# A nanobody against the helical face of a GatB/YqeY domain

The surface this nanobody covers is a mostly helical face of a GatB/YqeY domain-containing protein from Anaerolineae. Lysines and arginines surround a hydrophobic strip of leucine, methionine and valine, with a few polar residues at either end. Every structure and binding effect described here is computed, not measured.

Target sequence: MNTQTQEPIRERLKIGLKAAMKARQHEVVSVLRSALSAIDNAEAVPLDASMVAVVGRLNEVARKELSEEQMRAIVQTEVDALKSSIADYQTLGKAEEAEQLQTQWEALNQYLF

Starting nanobody: EVQLVESGGGLVQAGDSLRLSCTASGRPISNKDVAWFRQAPGKEREFVSVILVQFDVADYADSVRGRFSISADSAKNTVYLQMNSLKPEDTAVYYCAVHNNYLGAGYHNGENYGHWGQGTQVTVSS

Computed backbone of the complex, before any changes:
Amino acid sequence: MNTQTQEPIRERLKIGLKAAMKARQHEVVSVLRSALSAIDNAEAVPLDASMVAVVGRLNEVARKELSEEQMRAIVQTEVDALKSSIADYQTLGKAEEAEQLQTQWEALNQYLF
Amino acid sequence: EVQLVESGGGLVQAGDSLRLSCTASGRPISNKDVAWFRQAPGKEREFVSVILVQFDVADYADSVRGRFSISADSAKNTVYLQMNSLKPEDTAVYYCAVHNNYLGAGYHNGENYGHWGQGTQVTVSS
């Protein structure tokens, strides 16, 4: 349960991105921007793939409306990918790169609570 | 595919102002992250400014902060760089570019940009 009335995760990510830019935390900006892009891409998926074939030309495609739960799932996927990449870099002995990814993981993961 | 064209460069005196334009074609810039870089003769290309158009937030290199202002007009598919209080050190070819937005890609590193304009020359005489 949410401990306070919160804005949707998309809006919270946007607010956090603006704050990170003001703080010049560019690695944080990058990861929040990536998460927002993933949400936008999921919304661009056609509701009916046959509409694309019938129209023959697409200037605009009907967007899938995402619920809060669906957006959180997308962010969770990004968080999991970061965790996997951290493990990979640690295995390769690339500690500095893994540490950067850890910072990005921490920044994004907080939005899931 | 996006194509970028810079304009507005020229020869000016120290202290003057110029406004550069970066007009995109092929795709809207409304959800793009667009930067200006510059390269003086014999120097490496350096970051000047970036705007995250969708979010209306911007960043600047320390050397231009307070003098340069970046903005976007999505209706004209154009990003502007307003350059005030120009100095001879600002002399360079100015390029606009669109950020790739890959995970972990910083904004100040030109290698993280996939689409570049051809550049516009700015020359500031003392």
């Amino acid at each position: 349960m949410n401990t306070q009335t919160q804005e949707p995760i998309r809006e919270r990510l946007k607010i956090g991105l603006k704050a990170a830019m003001k703080a010049r935390q560019h690695e944080v900006v990058s990861v929040l921007r990536s998460a927002l892009s993933a949400i936008d891409n999921a919304e661009a998926v056609p509701l009916d793939a046959s509409m694309v074939a019938v129209v023959g030309r697409l200037n605009e495609v009907a967007r899938k409306e995402l619920s809060e739960e669906q957006m959180r799932a997308i962010v969770q996927t990004e968080v999991d990918a970061l965790k996997s990449s951290i493990a990979d870099y640690q295995t390769l002995g690339k500690a500095e790169e893994a540490e950067q990814l850890q910072t990005q993981w921490e920044a994004l993961n907080q939005y899931l609570f | 595919e996006v194509q970028l064209v810079e304009s507005g460069g020229g020869l000016v005196q120290a202290g003057d102002s110029l406004r550069l334009s970066c007009t995109a074609s092929g795709r809207p810039i409304s959800n793009k992250d667009v930067a200006w870089f510059r390269q003086a003769p014999g120097k490496e290309r350096e970051f000047v400014s970036v705007i995250l158009v969708q979010f209306d937030v911007a960043d600047y290199a320390d050397s231009v902060r307070g003098r340069f202002s970046i903005s976007a007009d999505s209706a004209k598919n154009t990003v502007y760089l307003q350059m005030n209080s120009l100095k001879p050190e600002d002399t360079a070819v100015y390029y606009c570019a669109v950020h790739n937005n890959y995970l972990g890609a910083g904004y100040h590193n030109g290698e993280n940009y996939g689409h570049w304009g051809q550049g516009t020359q700015v020359t500031v005489s003392s």

Numbering runs sequentially along each chain rather than by an antibody scheme. Residues belong to the binder unless identified as the target's. Initially, CDR2 lies along target Lys14, Leu17, Lys18 and Met21, CDR1 meets target Arg33, and CDR3 reaches target His26, Val29 and Ser30. Each variant is compared with its parent, the best design up to that point.

## The polar contacts of CDR2 and CDR1

Gln54→Tyr replaces a CDR2 side chain that hydrogen-bonds to target Asp40. The binding outlook is likely negative, and the parent stays. The tyrosine finds no steady partner, and Asp59 and Tyr60 lose their bonds to target Arg24. A flexible amide probably suits this polar edge better than a rigid ring.

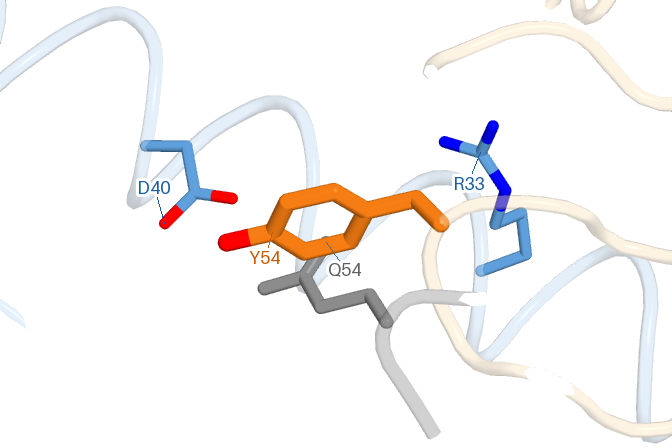
Gln54→Tyr near target Arg33 and Asp40, with the old side chain gray, the new one orange and target residues blue. Throughout, dashed lines are the polar contacts of just the one model drawn; the text counts only contacts that most of the models share.

Asp59→Gln alters a CDR2 residue that rests on target Met21, hydrogen-bonds to target His26 and forms a salt bridge with target Arg24. The predicted verdict is unfavorable. Glutamine keeps the first two contacts but cannot supply the salt bridge, and Tyr60 and Asp62 also let go of that arginine. The charge seems useful in this pose, so Asp59 remains.

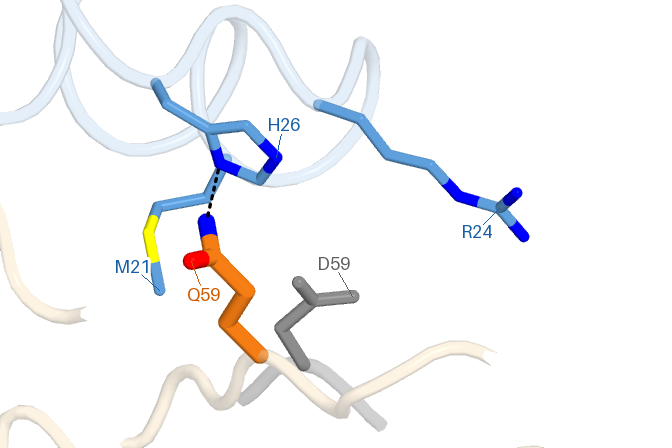
Asp59→Gln beside target Met21, Arg24 and His26.

In CDR1, Asp33→Ala trims away the carboxylate that lies against target Arg33 in a salt bridge. The modelled hold on the target loosens sharply, and the variant is dropped. It cannot be placed on the target with any confidence. Since nothing else is mutated, this charge pair looks like an anchor for the interface.

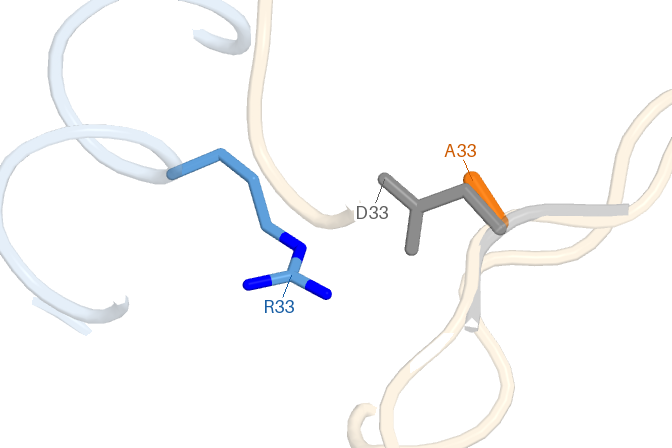
Asp33→Ala laid onto the parent's pose, with target Arg33.

## The hydrophobic strip

One variant combines Asp33→Ser, Leu52→Gly, Phe55→Leu and Tyr107→His. In the parent, Asp33 pairs with target Arg33, Leu52 covers target Leu17 and Met21, Phe55 touches target Lys14, Leu17, Arg33 and Leu36, and Tyr107 meets target Val29. The set is predicted to disfavor binding strongly and is discarded. No reliable pose emerges. Losing the carboxylate could be enough, though glycine also removes hydrophobic cover, and the effects cannot be separated.

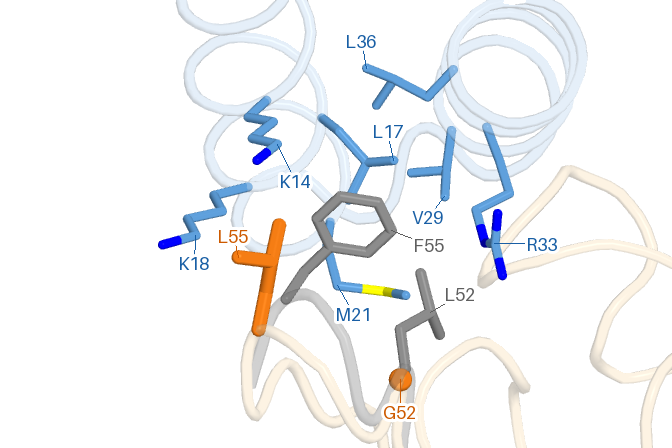
Phe55→Leu and Leu52→Gly laid onto the parent's pose, near target Leu17, Met21, Arg33 and Leu36.

Asn31→Leu, Leu52→Tyr, Leu103→Val and Tyr107→Trp span all three CDRs. The backbone of Asn31 bonds to target Arg33, Leu103 rests on target Val31 and Leu82, and Leu52 and Tyr107 sit on the hydrophobic strip. The predicted outlook is strongly negative, so the parent stands. The placement is again uncertain. Larger rings at 52 and 107 may crowd the strip, but no single mutation can be blamed.

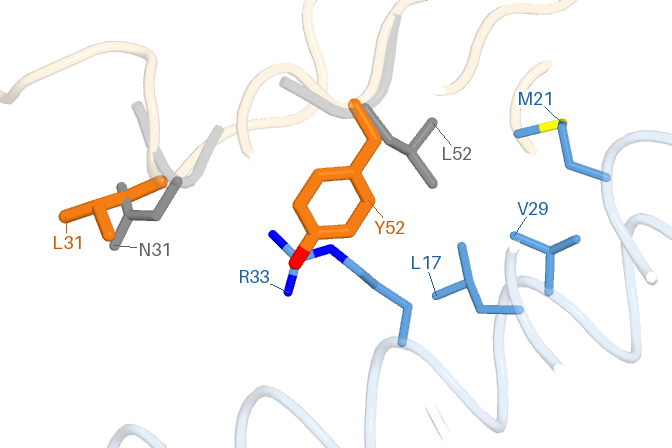
Leu52→Tyr and Asn31→Leu laid onto the parent's pose, near target Leu17, Met21, Val29 and Arg33.

## CDR3 and the seating of CDR2

Tyr102→Pro changes a CDR3 residue that only grazes target Ser30. The computed verdict is favorable, and this variant becomes the parent. Proline makes no lasting contact itself, but the pose shifts. Phe55 trades its packing on target Lys14 and Leu17 for a backbone hydrogen bond to that lysine, which Val57 now touches too, and Asn31 releases target Arg33. The benefit is probably indirect, through the shape of the loop.

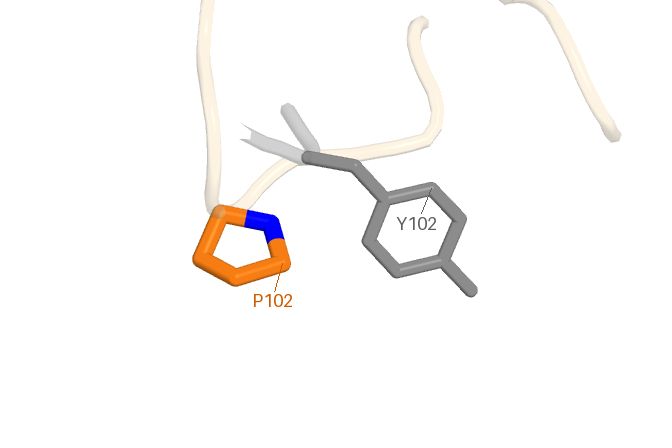
Tyr102→Pro, with the earlier binder laid onto the variant's pose and no target residue near enough to draw.

Gln54→Ala, Phe55→Leu, Gly104→Asn and His108→Asp come together. In the new pose, Gln54 bonds to target Asp40, the Phe55 ring lies on target Arg33, Leu36 and Ser37, Gly104 skims target Val29 and Arg33, and His108 leans on target Arg24. The predicted hold is essentially unchanged, and the parent is retained. Ala54 and Asn104 have no steady partners, and Leu55 packs only against target Leu36. Asp108, however, gains a salt bridge to target Arg24 and a hydrogen bond to target His26, so gains and losses may cancel.

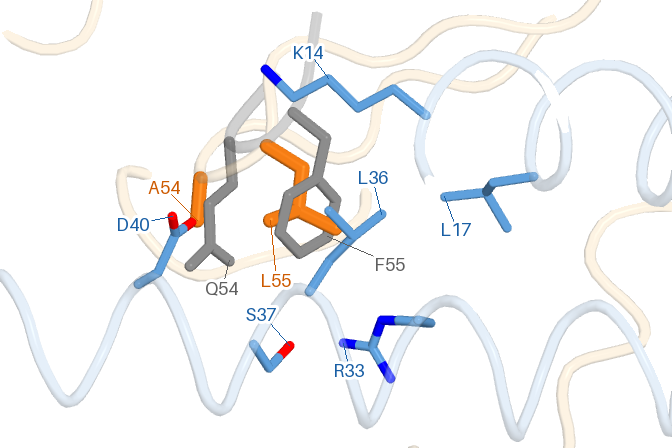
Phe55→Leu and Gln54→Ala near target Lys14, Leu36, Ser37 and Asp40.

Val57→Arg puts a long cation where valine nestles among target Lys14, Leu17 and Lys18. It is predicted to disfavor binding strongly and is not kept. The nanobody adopts a different pose, with the arginine bonding to the backbone of target Glu43, Val45 and Lys64. The original niche, built from a leucine and the stems of two lysines, probably tolerates neither the length nor the charge.

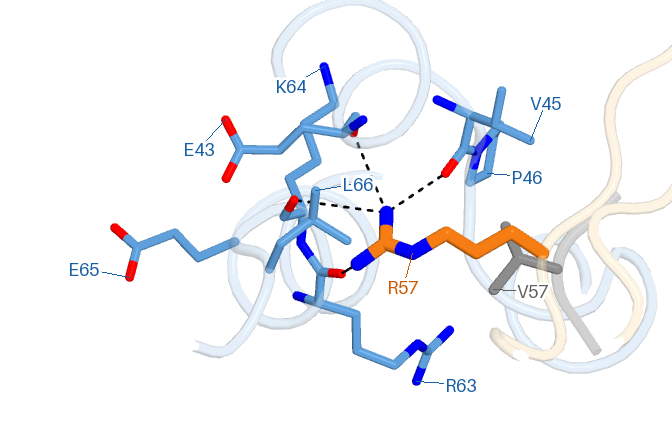
Val57→Arg near target Glu43, Val45, Pro46 and Lys64, with the earlier binder laid onto the variant's pose.

Val50→Phe, Val57→Ile and Ala58→Met enlarge CDR2 side chains, alongside Tyr107→Asp in CDR3. Val50 and Ala58 just brush target Met21 and Lys18 respectively, Val57 fills its niche, and Tyr107 now lies on target Met21 while hydrogen-bonding to target Arg33. The computed outlook is strongly negative, and the parent stays. Phe50 reaches target Met21, Ile57 keeps valine's partners and the Met58 backbone bonds to target Lys18, but Asp107 loses touch with the target. Replacing that ring with a charge is a plausible cause, though it is not tested alone.

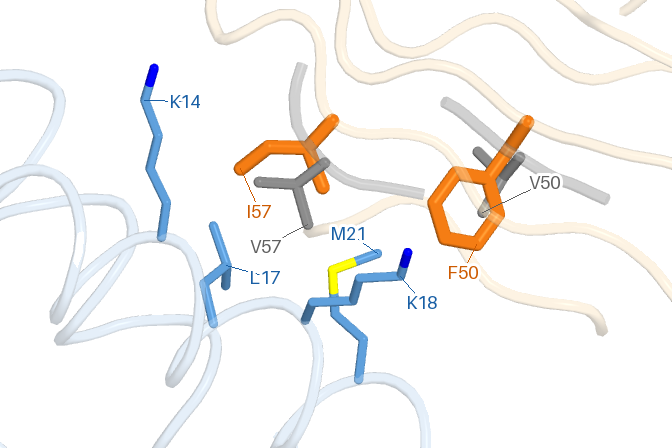
Val57→Ile and Val50→Phe against target Lys14, Leu17, Lys18 and Met21.

## Around target Met21, His26 and Val29

Tyr107→Phe removes just the hydroxyl from the ring that contacts target Met21 and Arg33. The predicted verdict is favorable, and the mutation is carried forward. The hydrogen bond disappears, but the ring now rests on both target Met21 and Val29. Nonpolar packing appears to be worth more here than the polar contact.

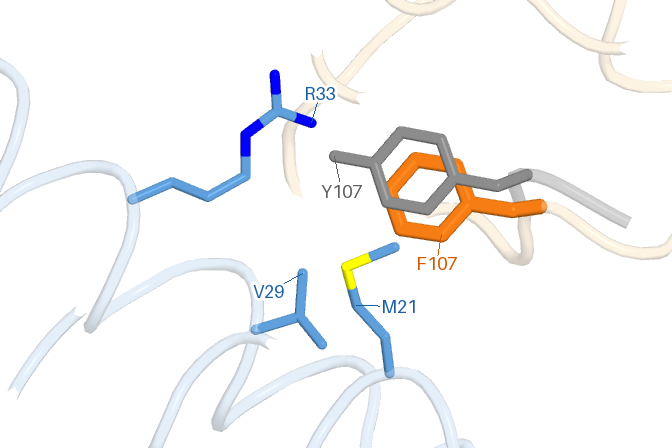
Tyr107→Phe among target Met21, Val29 and Arg33.

Next door, Gly106→Val adds a side chain where the loop scarcely reaches target His26. The modelled hold tightens, giving a new parent. Valine settles against the histidine ring, probably filling space that glycine leaves empty, and its branched side chain may also steady the loop.

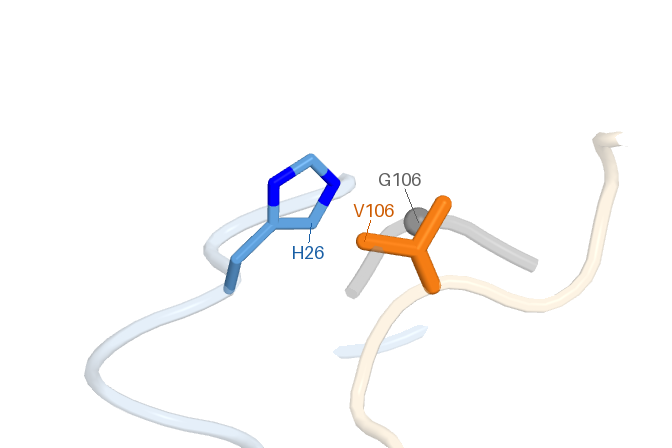
Gly106→Val beside target His26.

## Position 55 and the CDR3 loop

Phe55→Leu now appears alone, at a residue that bonds through its backbone to target Lys14 and packs against target Leu36 and Ser37. Applied to this parent, it is predicted to disfavor binding, so phenylalanine stays. The pose shifts, Leu55 moves onto target Lys14 and Leu17, and Val57 is drawn from those residues toward target Met21. With this CDR3, the smaller side chain apparently lets CDR2 slide.

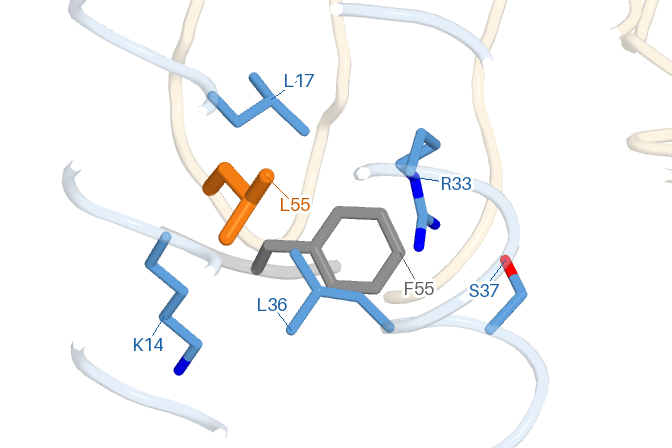
Phe55→Leu among target Lys14, Leu17, Arg33, Leu36 and Ser37.

Another variant joins Phe55→Leu to Pro102→Glu, Gly104→Asp and Ala105→Pro. Phe55 sits as before, the backbones of Pro102 and Gly104 bond to target Arg33, and Ala105 touches target His26 and Val29. The binding outlook is likely positive, and all four pass into the parent.

Leu55 keeps the backbone bond to target Lys14 and lies on target Arg33 and Leu36, while Gln54 adds hydrogen bonds to target Ser37 and Asn41. Glu102 and Pro105 preserve their predecessors' contacts, and Asp104 only grazes target Arg33. The acids may complement this basic face, although neither forms a salt bridge, and proline may stiffen the loop. This comparison cannot divide the credit.

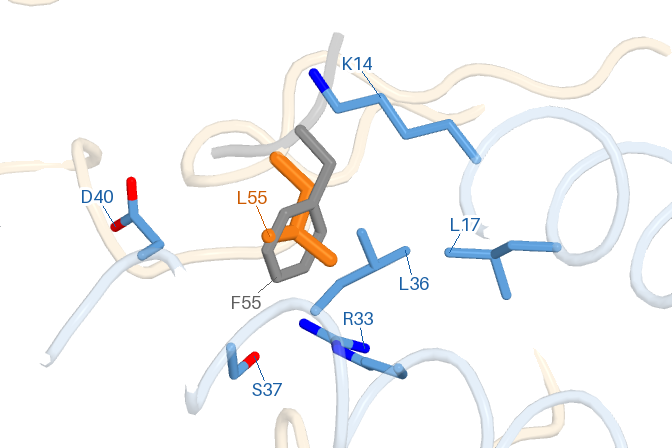
Phe55→Leu in the combined variant, near target Lys14, Arg33, Leu36, Ser37 and Asp40.

His108→Asp, on its own this time, replaces the ring leaning on target Arg24. The computed verdict is unfavorable, and histidine is retained. The salt bridge seen in the earlier combination does not form, and the aspartate has no stable contact. Pro105 and Phe107 leave target Val29, and Glu102 loses its bond to target Arg33, suggesting that histidine helps seat this version of the loop.

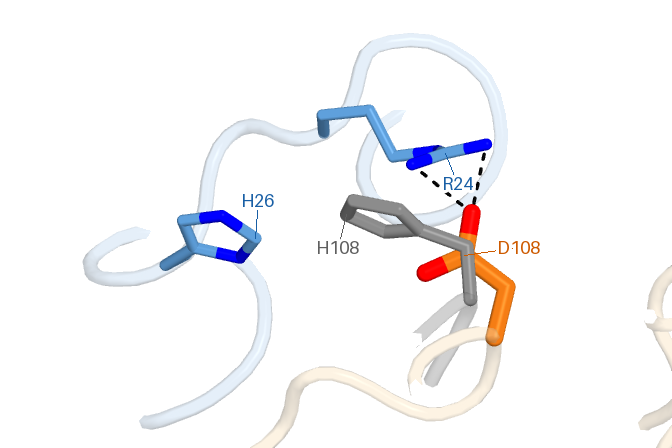
His108→Asp near target Arg24 and His26.

Gln54→Ala, Glu102→Pro, Asp104→Asn and Phe107→Leu are applied together. Gln54 bonds to target Ser37, Asp40 and Asn41, Glu102 and Asp104 flank target Arg33, and Phe107 covers target Met21 and Val29. The predicted hold loosens, and the parent stands. All four replacements touch the target lightly or not at all, although His108 gains a hydrogen bond to target Arg24. The cost may be shared between lost polar bonds and lost ring packing.

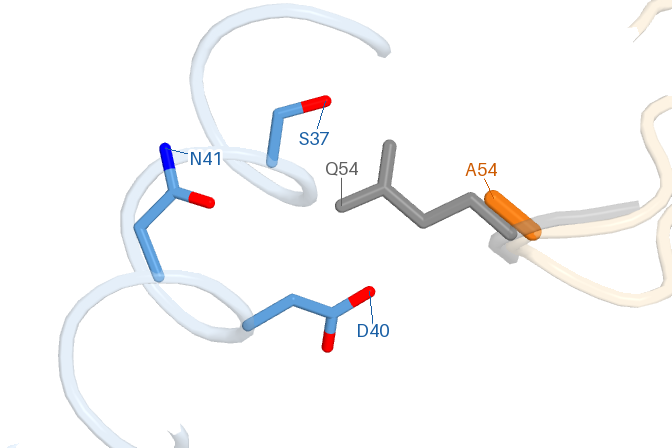
Gln54→Ala opposite target Ser37, Asp40 and Asn41.

## CDR2 between target Lys14 and Asn41

Leu55→Phe restores the original ring where leucine contacts target Lys14, Arg33 and Leu36. It is predicted to disfavor binding, so leucine stays. The ring packs against target Arg33, Leu36 and Ser37, but the backbone bond to target Lys14 goes, as do the bonds from Gln54 to target Ser37 and Asn41. With the remodelled CDR3, leucine seems to leave Gln54 room to engage, and the earlier preference is reversed.

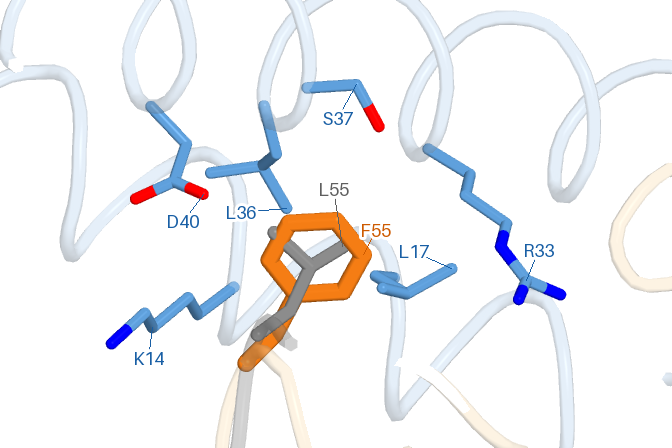
Leu55→Phe near target Lys14, Arg33, Leu36, Ser37 and Asp40.

Val57→Ile adds one carbon in the niche between target Lys14, Leu17 and Lys18. The binding outlook is likely neutral, and valine is kept. Isoleucine has the same partners, while Leu55 gives up its contacts with target Lys14 and Arg33. The niche seems to accept the extra bulk without rewarding it.

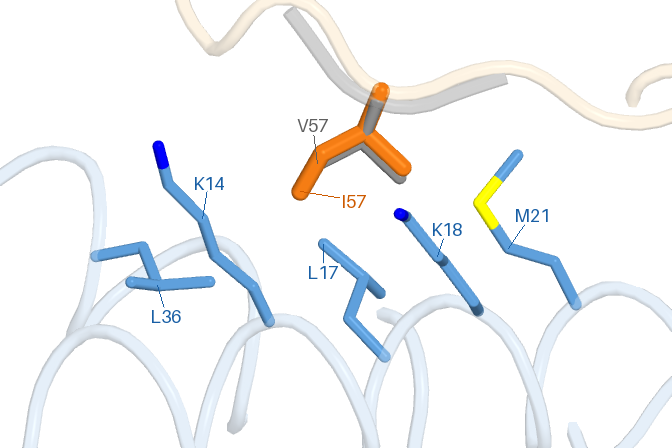
Val57→Ile against target Lys14, Leu17 and Lys18.

Leu55→Gln puts a polar group at the residue lying on target Arg33 and Leu36, with its backbone bonded to target Lys14. The predicted verdict is strongly unfavorable, and the parent is unchanged. Glutamine keeps those contacts, reaches target Leu17 and even hydrogen-bonds to target Arg33, but Gln54 loses its bonds to target Ser37 and Asp40. An amide between two leucines probably pays a desolvation cost and disturbs its neighbor as well.

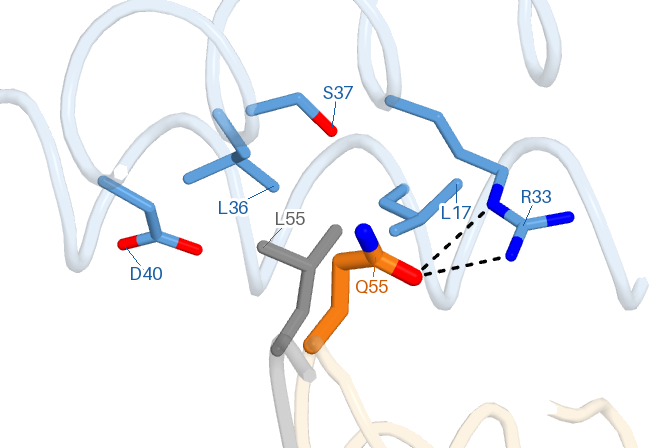
Leu55→Gln among target Leu17, Arg33, Leu36, Ser37 and Asp40.

## What the target wants

The best design carries Phe55→Leu, Tyr102→Glu, Gly104→Asp, Ala105→Pro, Gly106→Val and Tyr107→Phe. Its interface is modelled with confidence, and it is predicted to bind far better than the starting nanobody.

Final nanobody: EVQLVESGGGLVQAGDSLRLSCTASGRPISNKDVAWFRQAPGKEREFVSVILVQLDVADYADSVRGRFSISADSAKNTVYLQMNSLKPEDTAVYYCAVHNNELDPVFHNGENYGHWGQGTQVTVSS

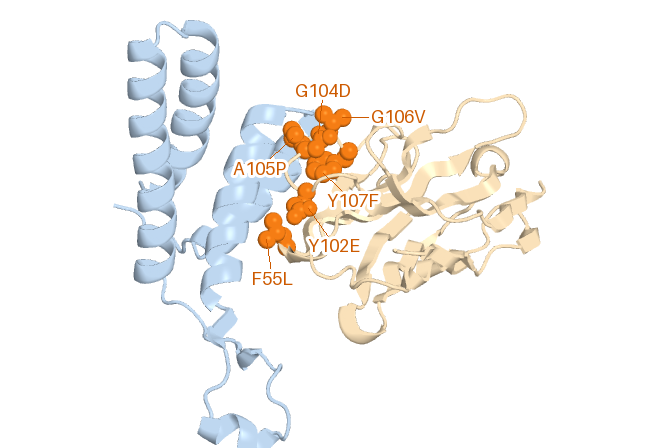
The final complex, with the target pale blue, the binder pale orange and side chains that differ from the start as orange spheres.

The predictions favor a carboxylate at 33 to pair with target Arg33, and glutamine at 54 to bond with target Ser37, Asp40 and Asn41. Along the strip they favor nonpolar side chains: valine or isoleucine at 57, phenylalanine at 107 over target Met21 and Val29, and valine at 106 against target His26. Position 55 prefers leucine with the final CDR3, but phenylalanine with the preceding one. His108 is worth keeping against target Arg24, as is Asp59, though the latter is tested only in the starting pose. Leu52, Glu102, Asp104 and Pro105 belong to the favored design without their individual contributions being established.

The predictions argue against removing the acid at 33, or placing a bulky ring at 54, an amide at 55 or a long cation at 57. On this face, an added hydrogen bond is not expected to repay the loss of hydrophobic fit or of a neighbor's contacts.